A leucine set in a loop between two aspartates marks this site on the carboxypeptidase-like protein of Hoylesella shahii. The binder is a 94-residue minibinder that meets it with two helices and a loop. All structures and effects on binding described here come from computation, and none has been measured.

Target: MLLAGLFLVIGTALADDRFSGVVTASDTGEPIVGATVKVVGTTLGTVTDLDGKFFIDAPDGAKLEISYVGMTSKTLKAAKQMNIKLEPNSKVLEEVGVMGYGNFIEYGC

Starting binder and first baseline: SLDAMKRRRNRRDLRSLTRAFRRIKNVLERGEVTDNNMITLIALRTLAKMVRRKAKNIDSEVYRKSDELKNKIADLLKKYYGLDADLYEIPYDD

This is the structural model for those sequences.
């Protein structure tokens, strides 16, 4: 199952809303390409694009976990038009210790 | 010109992808084979395909390098996760 298809369901069920944002590095101000954005407690997620932007469908009140290698992860409540800055993890730049929570984008085979 | 602007943007995008690739390759080599890193690889390959498409007939160096990057990412997906990269994409807006 591909990551597509969320676009097609907007008009039927009312459980989810669409949230968006931009993820940037606090030290450079530049967009972060490849940051993961996950809905906490689910397998739903996405990854920031070439401009550091993401779109994700989630229930109102959902929390998002934003992660990138070498950066300290942030968890915050989903909102429209988020501007998220990640901080370099200077102690972890030589070694990345990540506690995986097992949630990721579902894939088709 | 519009072509000059596109070439500058495409080169910037290629540099950003290359940095992201080097970062994730390094952590995979150190043994951090996580679900988040798998997802990031899938996304970076999708983005490399997009940069390659944008560079077609505009900037042959960016076209070639983004294609090489796409293939290198596919190799990492197979090596570390056993995945056929052609089966997975992130549905970015085009």
């Amino acid at each position: 199952m591909l990551l597509a298809g969320l676009f097609l369901v907007i008009g039927t069920a009312l459980a989810d809303d669409r949230f968006s944002g931009v993820v940037t590095a606090s030290d450079t101000g530049e967009p972060i390409v490849g940051a993961t954005v996950k809905v906490v407690g689910t397998t739903l997620g996405t990854v920031t694009d070439l401009d550091g932007k993401f779109f994700i469908d989630a229930p109102d009140g959902a929390k998002l976990e934003i992660s990138y290698v070498g950066m300290t992860s942030k968890t915050l409540k989903a909102a429209k038009q988020m501007n998220i800055k990640l901080e370099p993890n200077s102690k972890v730049l030589e070694e990345v210790g990540v506690m995986g929570y097992g949630n990721f984008i579902e894939y088709g085979c | 010109s519009l072509d000059a602007m596109k070439r500058r943007r495409n080169r910037r995008d290629l540099r950003s992808l290359t940095r992201a690739f080097r970062r994730i390759k390094n952590v995979l080599e150190r043994g951090e084979v996580t679900d988040n890193n798998m997802i990031t690889l899938i996304a970076l390959r999708t983005l490399a395909k997009m940069v390659r498409r944008k560079a077609k007939n505009i900037d042959s160096e960016v076209y070639r390098k983004s294609d090489e990057l796409k293939n290198k990412i596919a190799d990492l997906l197979k090596k570390y996760y056993g995945l056929d990269a052609d089966l997975y994409e992130i549905p970015y807006d085009d």

What do A20L, I39V and Y88F do together? Binder A20, on helix 1, grazes target V33 and Y68; I39, on helix 2, grazes target T36 and V47; and Y88, in the loop, has no lasting contact. Predicted affinity decreases sharply, and no reliable bound structure emerges. Leucine may crowd position 20, but the three effects cannot be separated.

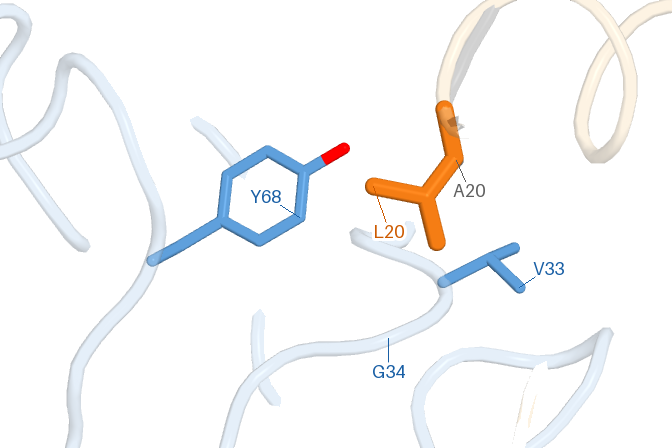
A20L is overlaid on the baseline pose near target V33, G34 and Y68, with the old side chain gray, the new one orange and target residues blue. These views use one predicted model apiece and draw its polar contacts as dashes; the discussion ignores those that don't recur across predictions.

How do T40I, L47I and E89V fare? On helix 2, T40 rests against target G34 and hydrogen-bonds to its backbone, and binder L47 lies against target D49 and L50; the binder loop's E89 makes no consistent contact. The variant scores far below the baseline and cannot be placed with confidence. Isoleucine lacks threonine's hydroxyl, one possible cause among several.

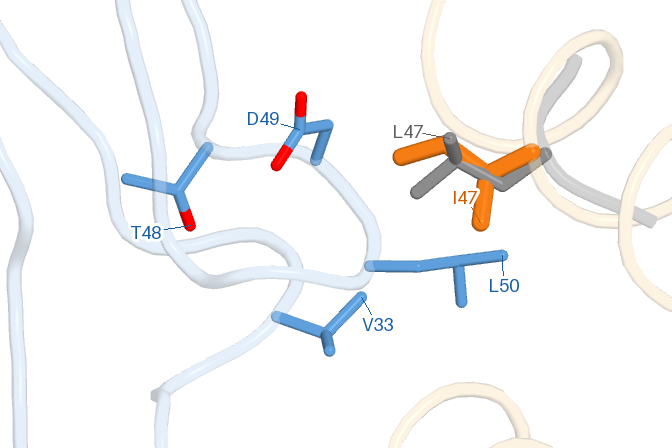
L47I is shown with target V33, T48, D49 and L50.

Binder S16, on helix 1, only brushes target V33, so what does S16N do? Predicted affinity is about unchanged. The binder moves, but asparagine makes the same faint contact, suggesting that neither polar side chain contributes much.

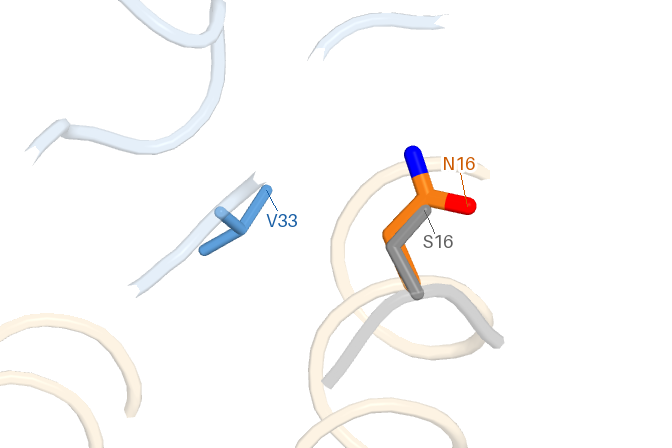
S16N is shown beside target V33.

What about L44F, where the helix 2 leucine lightly touches target V33 and G34? The substitution is computed to be unfavorable. The ring presses on target G34, but the binder shifts, losing the packing of L17 on target L50 and of T40 on target G34. The added bulk probably displaces useful contacts.

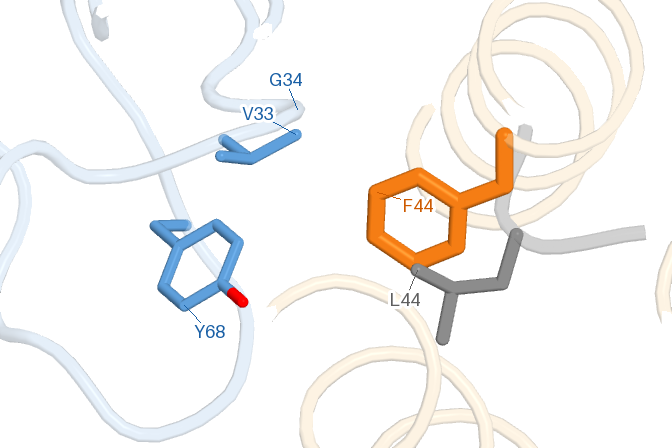
L44F is shown with target V33, G34 and Y68.

R23 on helix 1 lies along target Y68 and V69 and hydrogen-bonds to the latter's backbone. What follows from R23Y? The predicted effect is strongly negative, with no dependable pose. A rigid ring probably cannot reproduce arginine's pairing of a flexible stem for packing with a hydrogen-bond donor at its tip.

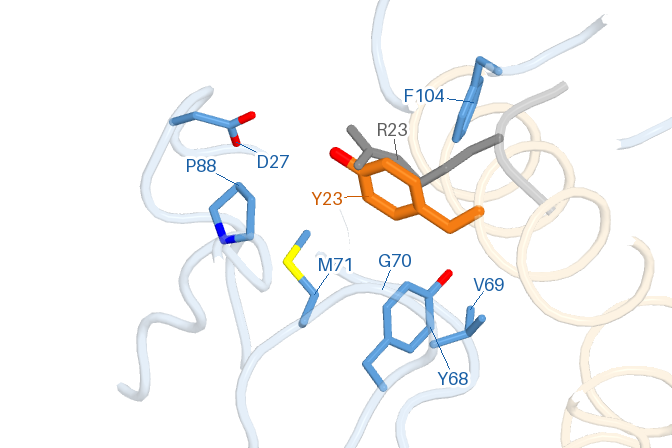
R23Y is shown amid target residues including Y68, V69, G70 and M71.

What happens with L17R, N36D and L44K? Binder L17, on helix 1, contacts target L50; N36, on helix 2, hydrogen-bonds to target K38; and binder L44 skims target V33 and G34. The variant greatly underperforms in silico, and its placement is uncertain. Positive charges facing nonpolar groups could outweigh any attraction between aspartate and the target lysine, though no substitution is isolated.

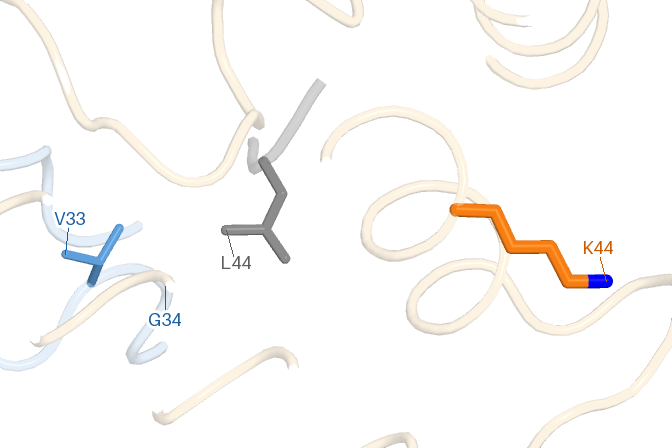
L44K is overlaid on the baseline pose near target V33 and G34.

Binder R19, on helix 1, forms a salt bridge with target E30, binder L47 meets target D49 and L50, and binder L87 has no stable partner. How does a round of R19H, L47K and L87F turn out? Predicted affinity decreases steeply, leaving no credible complex. Giving up the salt bridge and charging a packing position are both plausible causes.

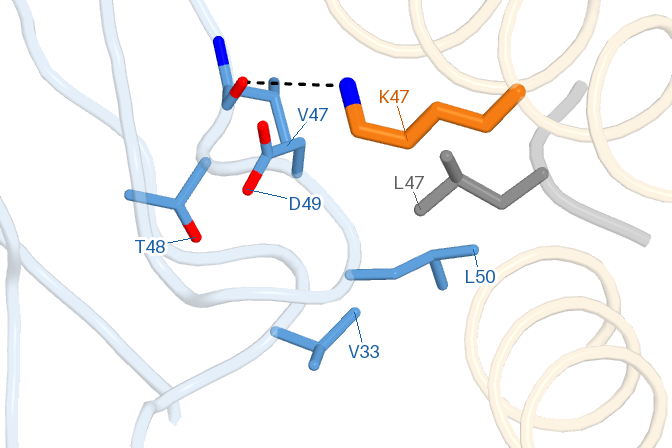
L47K is shown with target V33 and V47 through L50.

In the binder's loop, I90 just reaches target T46 and V47. What does I90Y change? It scores below the baseline. Tyrosine hydrogen-bonds to target T46 and the V47 backbone and leans on that valine, yet the pose moves and binder T40 stops packing against target G34. The local gains apparently cost fit elsewhere.

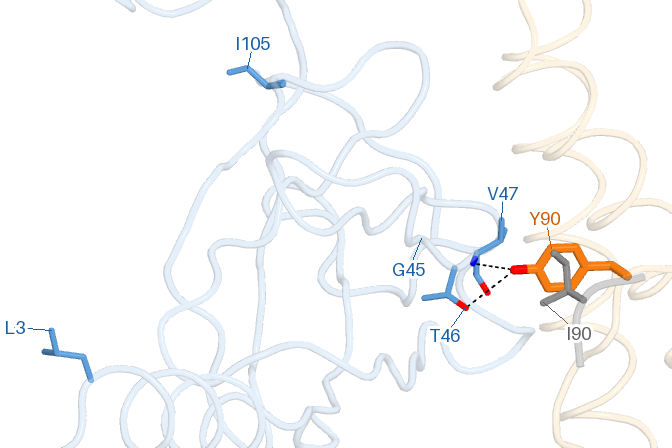
I90Y is shown with target residues including G45, T46 and V47.

What does L17K do alone, replacing the helix 1 leucine that sits against target L50? It is computed to be highly unfavorable, and no trustworthy pose results. This position likely needs a nonpolar partner for the target leucine, since burying a charge is costly. The round containing L17R fits that reading.

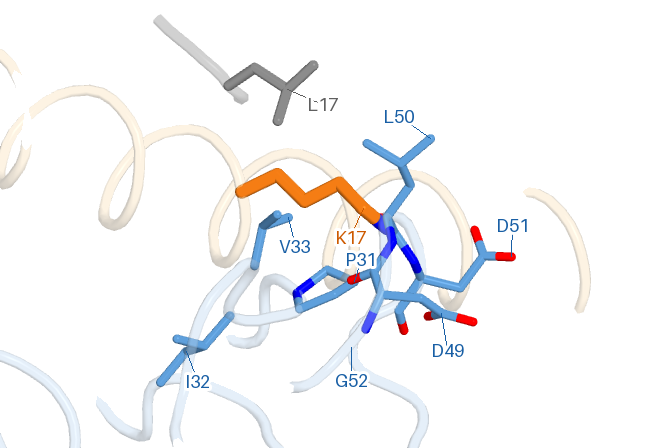
L17K is overlaid on the baseline pose near target residues including V33, D49, L50 and D51.

How does I39M compare, given the helix 2 isoleucine's glancing contact with target T36 and V47? Predicted affinity increases, and I39M enters the baseline. In a shifted pose, methionine lightly touches the same residues and target L6. Its flexible, unbranched chain may follow the strands more easily, though such faint contacts explain little.

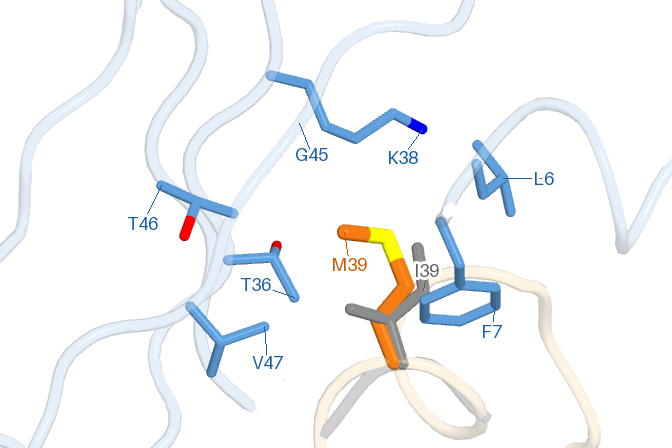
I39M is shown near target residues including L6, T36 and V47, with the old binder overlaid on the new pose.

V27 on helix 1 rests on target V69. What is the effect of V27A? The variant outperforms the baseline in silico and replaces it. Alanine keeps the contact, while the binder repositions and its N36 gains a hydrogen bond to target T36. A smaller side chain may let the helices settle more snugly.

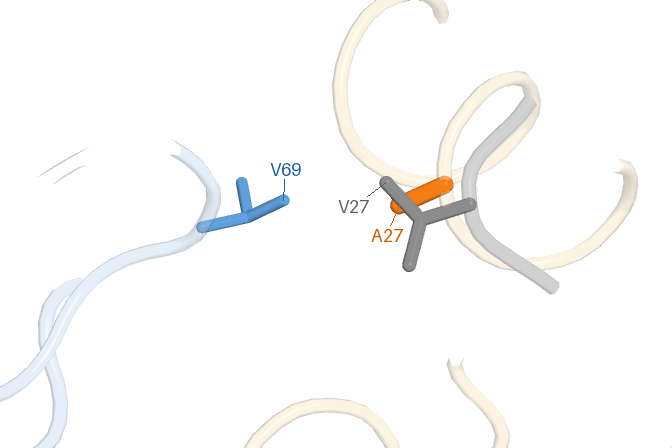
V27A is shown beside target V69.

In this baseline, binder M39 nestles against target F7 and V47. What comes of M39Y? The predicted effect is negative. Tyrosine only grazes target T36 and V47. The altered pose pairs binder R19 with target E30 and binder L44 with target V33, but binder N36 loses its bond to target T36, and binder Y92 lets go of target V47. A stiff ring seems to suit this surface less than methionine does.

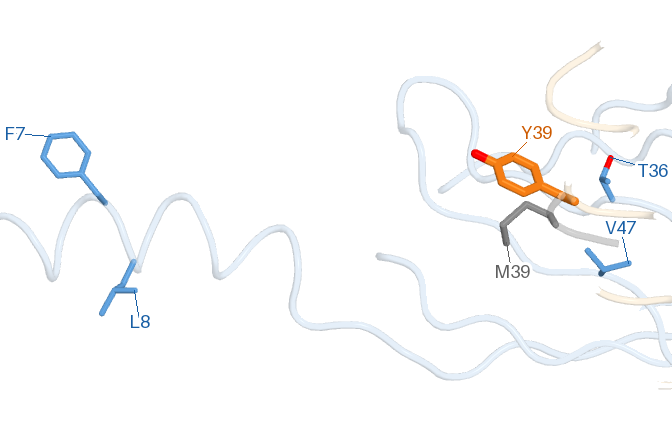
M39Y is shown with target F7, L8, T36 and V47.

Y92, in the binder's loop, covers target V47, T48 and D49 and hydrogen-bonds to the backbone of the first two. What happens when Y92F removes its hydroxyl? The variant scores about level with the baseline and is not kept. The ring retains its packing without the bonds; binder L44 gains target V33, and binder M39 loses target V47. The ring appears to matter more than the hydroxyl.

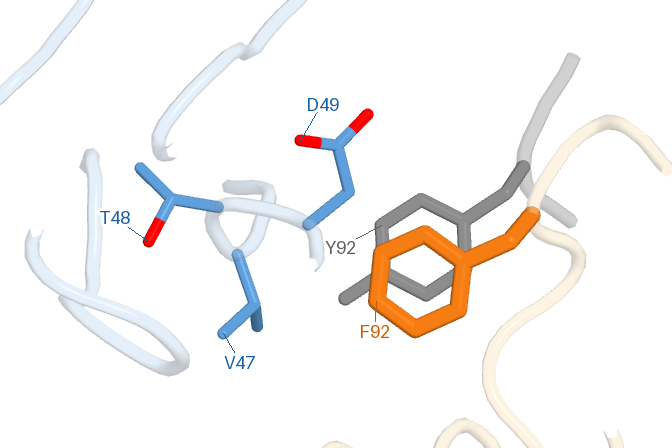
Y92F is shown with target V47, T48 and D49.

What results from N36H, A43M and L87V? Binder N36 hydrogen-bonds to target T36 and K38, A43 on helix 2 abuts target V47, and binder L87 has no regular contact. Predicted affinity decreases greatly. Histidine keeps the bond to target T36 but merely rests on K38, methionine still meets target V47, and the new valine stays unengaged. The pose shifts: binder R15 reaches target Y107, while binder Y92 loses target V47 and its packing on T48. Extra bulk on helix 2 may dislodge the loop, though the blame cannot be divided.

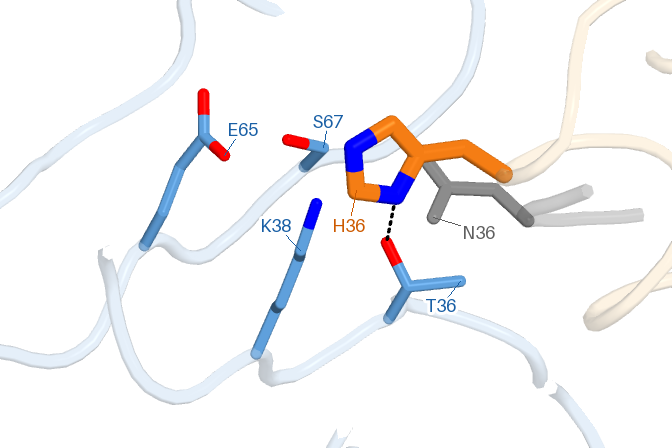
N36H is shown with target T36, K38, E65 and S67.

N37 on helix 2 is in slight contact with target V69. How does N37F fare? It underperforms in silico. Phenylalanine settles onto that valine, but the binder moves, breaking the bond from its N36 to target T36 and the hold of its Y92 on target V47. The new nonpolar contact probably does not repay these losses.

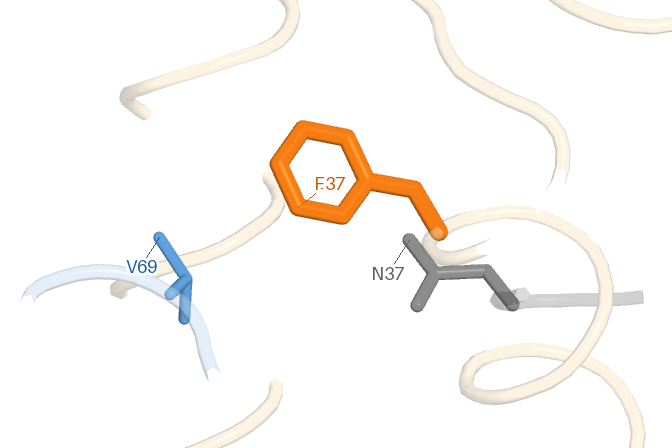
N37F is shown beside target V69.

What does the isomer swap I90L do, where the binder's isoleucine brushes target L8, T46 and V47? It scores far below the baseline. Leucine finds no lasting contact, and in the changed pose binder N36 loses its bond to target T36 and binder Y92 loses target V47. Taken with I90Y, this suggests that isoleucine's branching near the backbone helps position the loop.

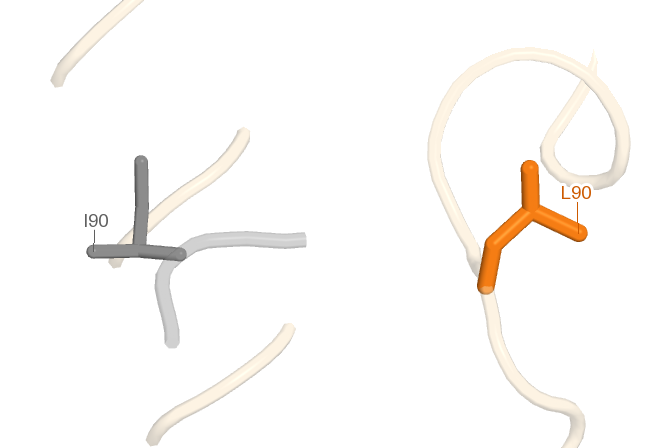
I90L is shown with the old binder overlaid on the new pose and no target residue near enough to draw.

What about R23N, at the helix 1 arginine that spans target Y68 and V69 and bonds to the V69 backbone? It is computed to be very unfavorable. Asparagine scarcely reaches either residue, the backbone bond disappears, and the shift again costs the links from binder N36 to target T36 and from binder Y92 to target V47. As with R23Y, arginine's flexible reach seems hard to replace.

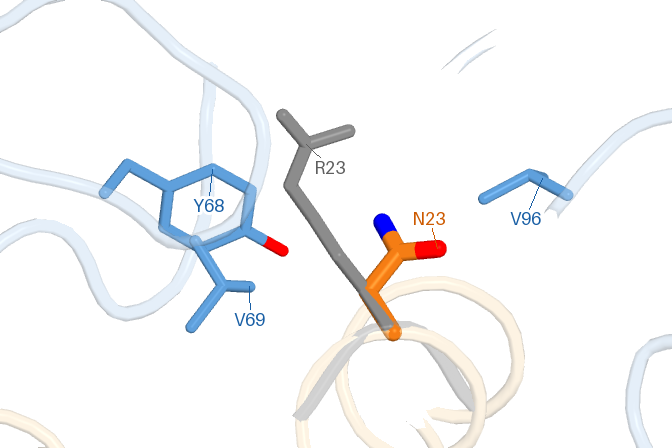
R23N is shown near target Y68, V69 and V96, with the old binder overlaid on the new pose.

Binder E89 now faintly touches target L8. What does E89V do by itself? Predicted affinity holds roughly steady, and the baseline stays. Valine has no persistent target contact. This tolerance suggests that the earlier drop with T40I, L47I and E89V arose on helix 2, although the baseline differed then.

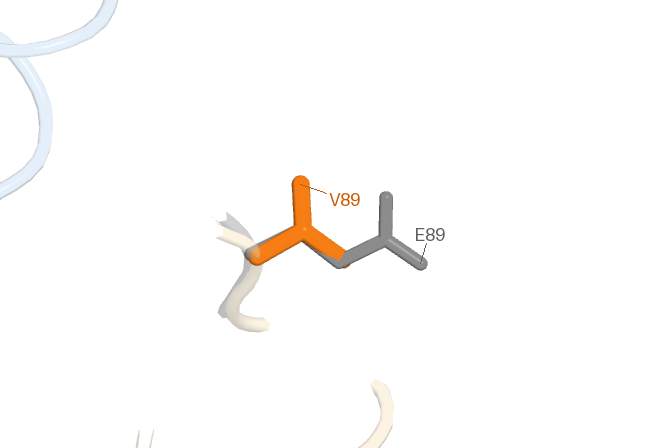
E89V is shown with no target residue near enough to draw.

How do F21R, I24V and A43G work out? F21 and I24 on helix 1 make no sustained target contact, while binder A43 sits on target V47. The predicted effect is positive, and all three are carried forward. Binder R21 stays unengaged, V24 grazes target V69, and G43 only brushes target V47. In the adjusted pose, binder L44 meets target V33, and binder I90 takes up packing on target V47 as binder M39 leaves it. Smaller residues may allow this reseating, but none can be credited alone.

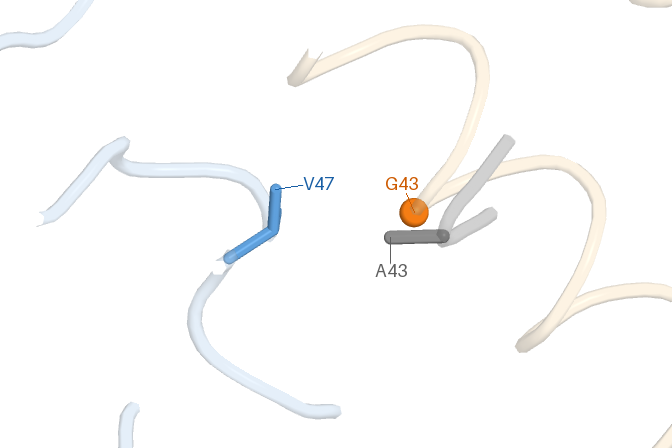
A43G is shown beside target V47.

The best design overall carries F21R, I24V, V27A, I39M and A43G. It scores far above the start, and its interface is predicted with confidence.

Its sequence: SLDAMKRRRNRRDLRSLTRARRRVKNALERGEVTDNNMMTLIGLRTLAKMVRRKAKNIDSEVYRKSDELKNKIADLLKKYYGLDADLYEIPYDD

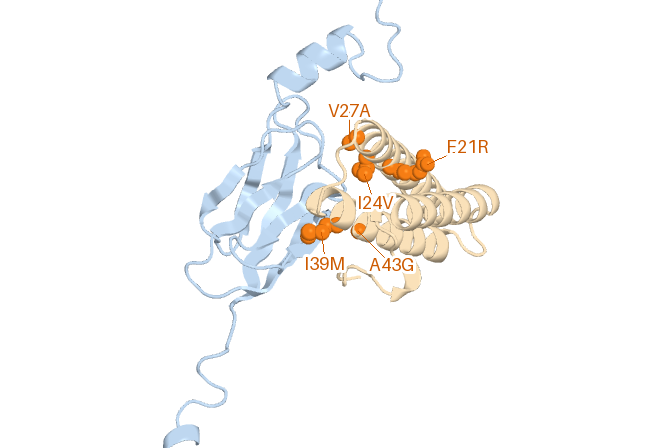
The whole final complex is shown with the target pale blue, the binder pale orange and the side chains that differ from the start as orange spheres.

Against this target, the predictions favor nonpolar partners for target L50, supplied by binder L17 and L47, with binder D13 packing alongside and binder R9 forming a salt bridge to target D51. At target Y68 and V69, they favor a long, hydrogen-bonding arginine at binder position 23 and a small alanine at 27.

Along the strands, the favored binder has compact polar side chains: N36 bonds to target T36 and K38, and T40 to the backbone of target G34. A flexible methionine at 39 lies across target T36, K38, G45 and T46, and leucine at 44 meets target V33. Glycine at 43 is supported only in combination. Near target V47, the predictions prefer isoleucine at binder position 90 and accept either tyrosine or phenylalanine at 92. They argue against positive charge at 17, tyrosine or asparagine at 23, leucine at 90, and aromatic rings at 37, 39, 44 or 90, which each disturb contacts elsewhere in the modelled interface.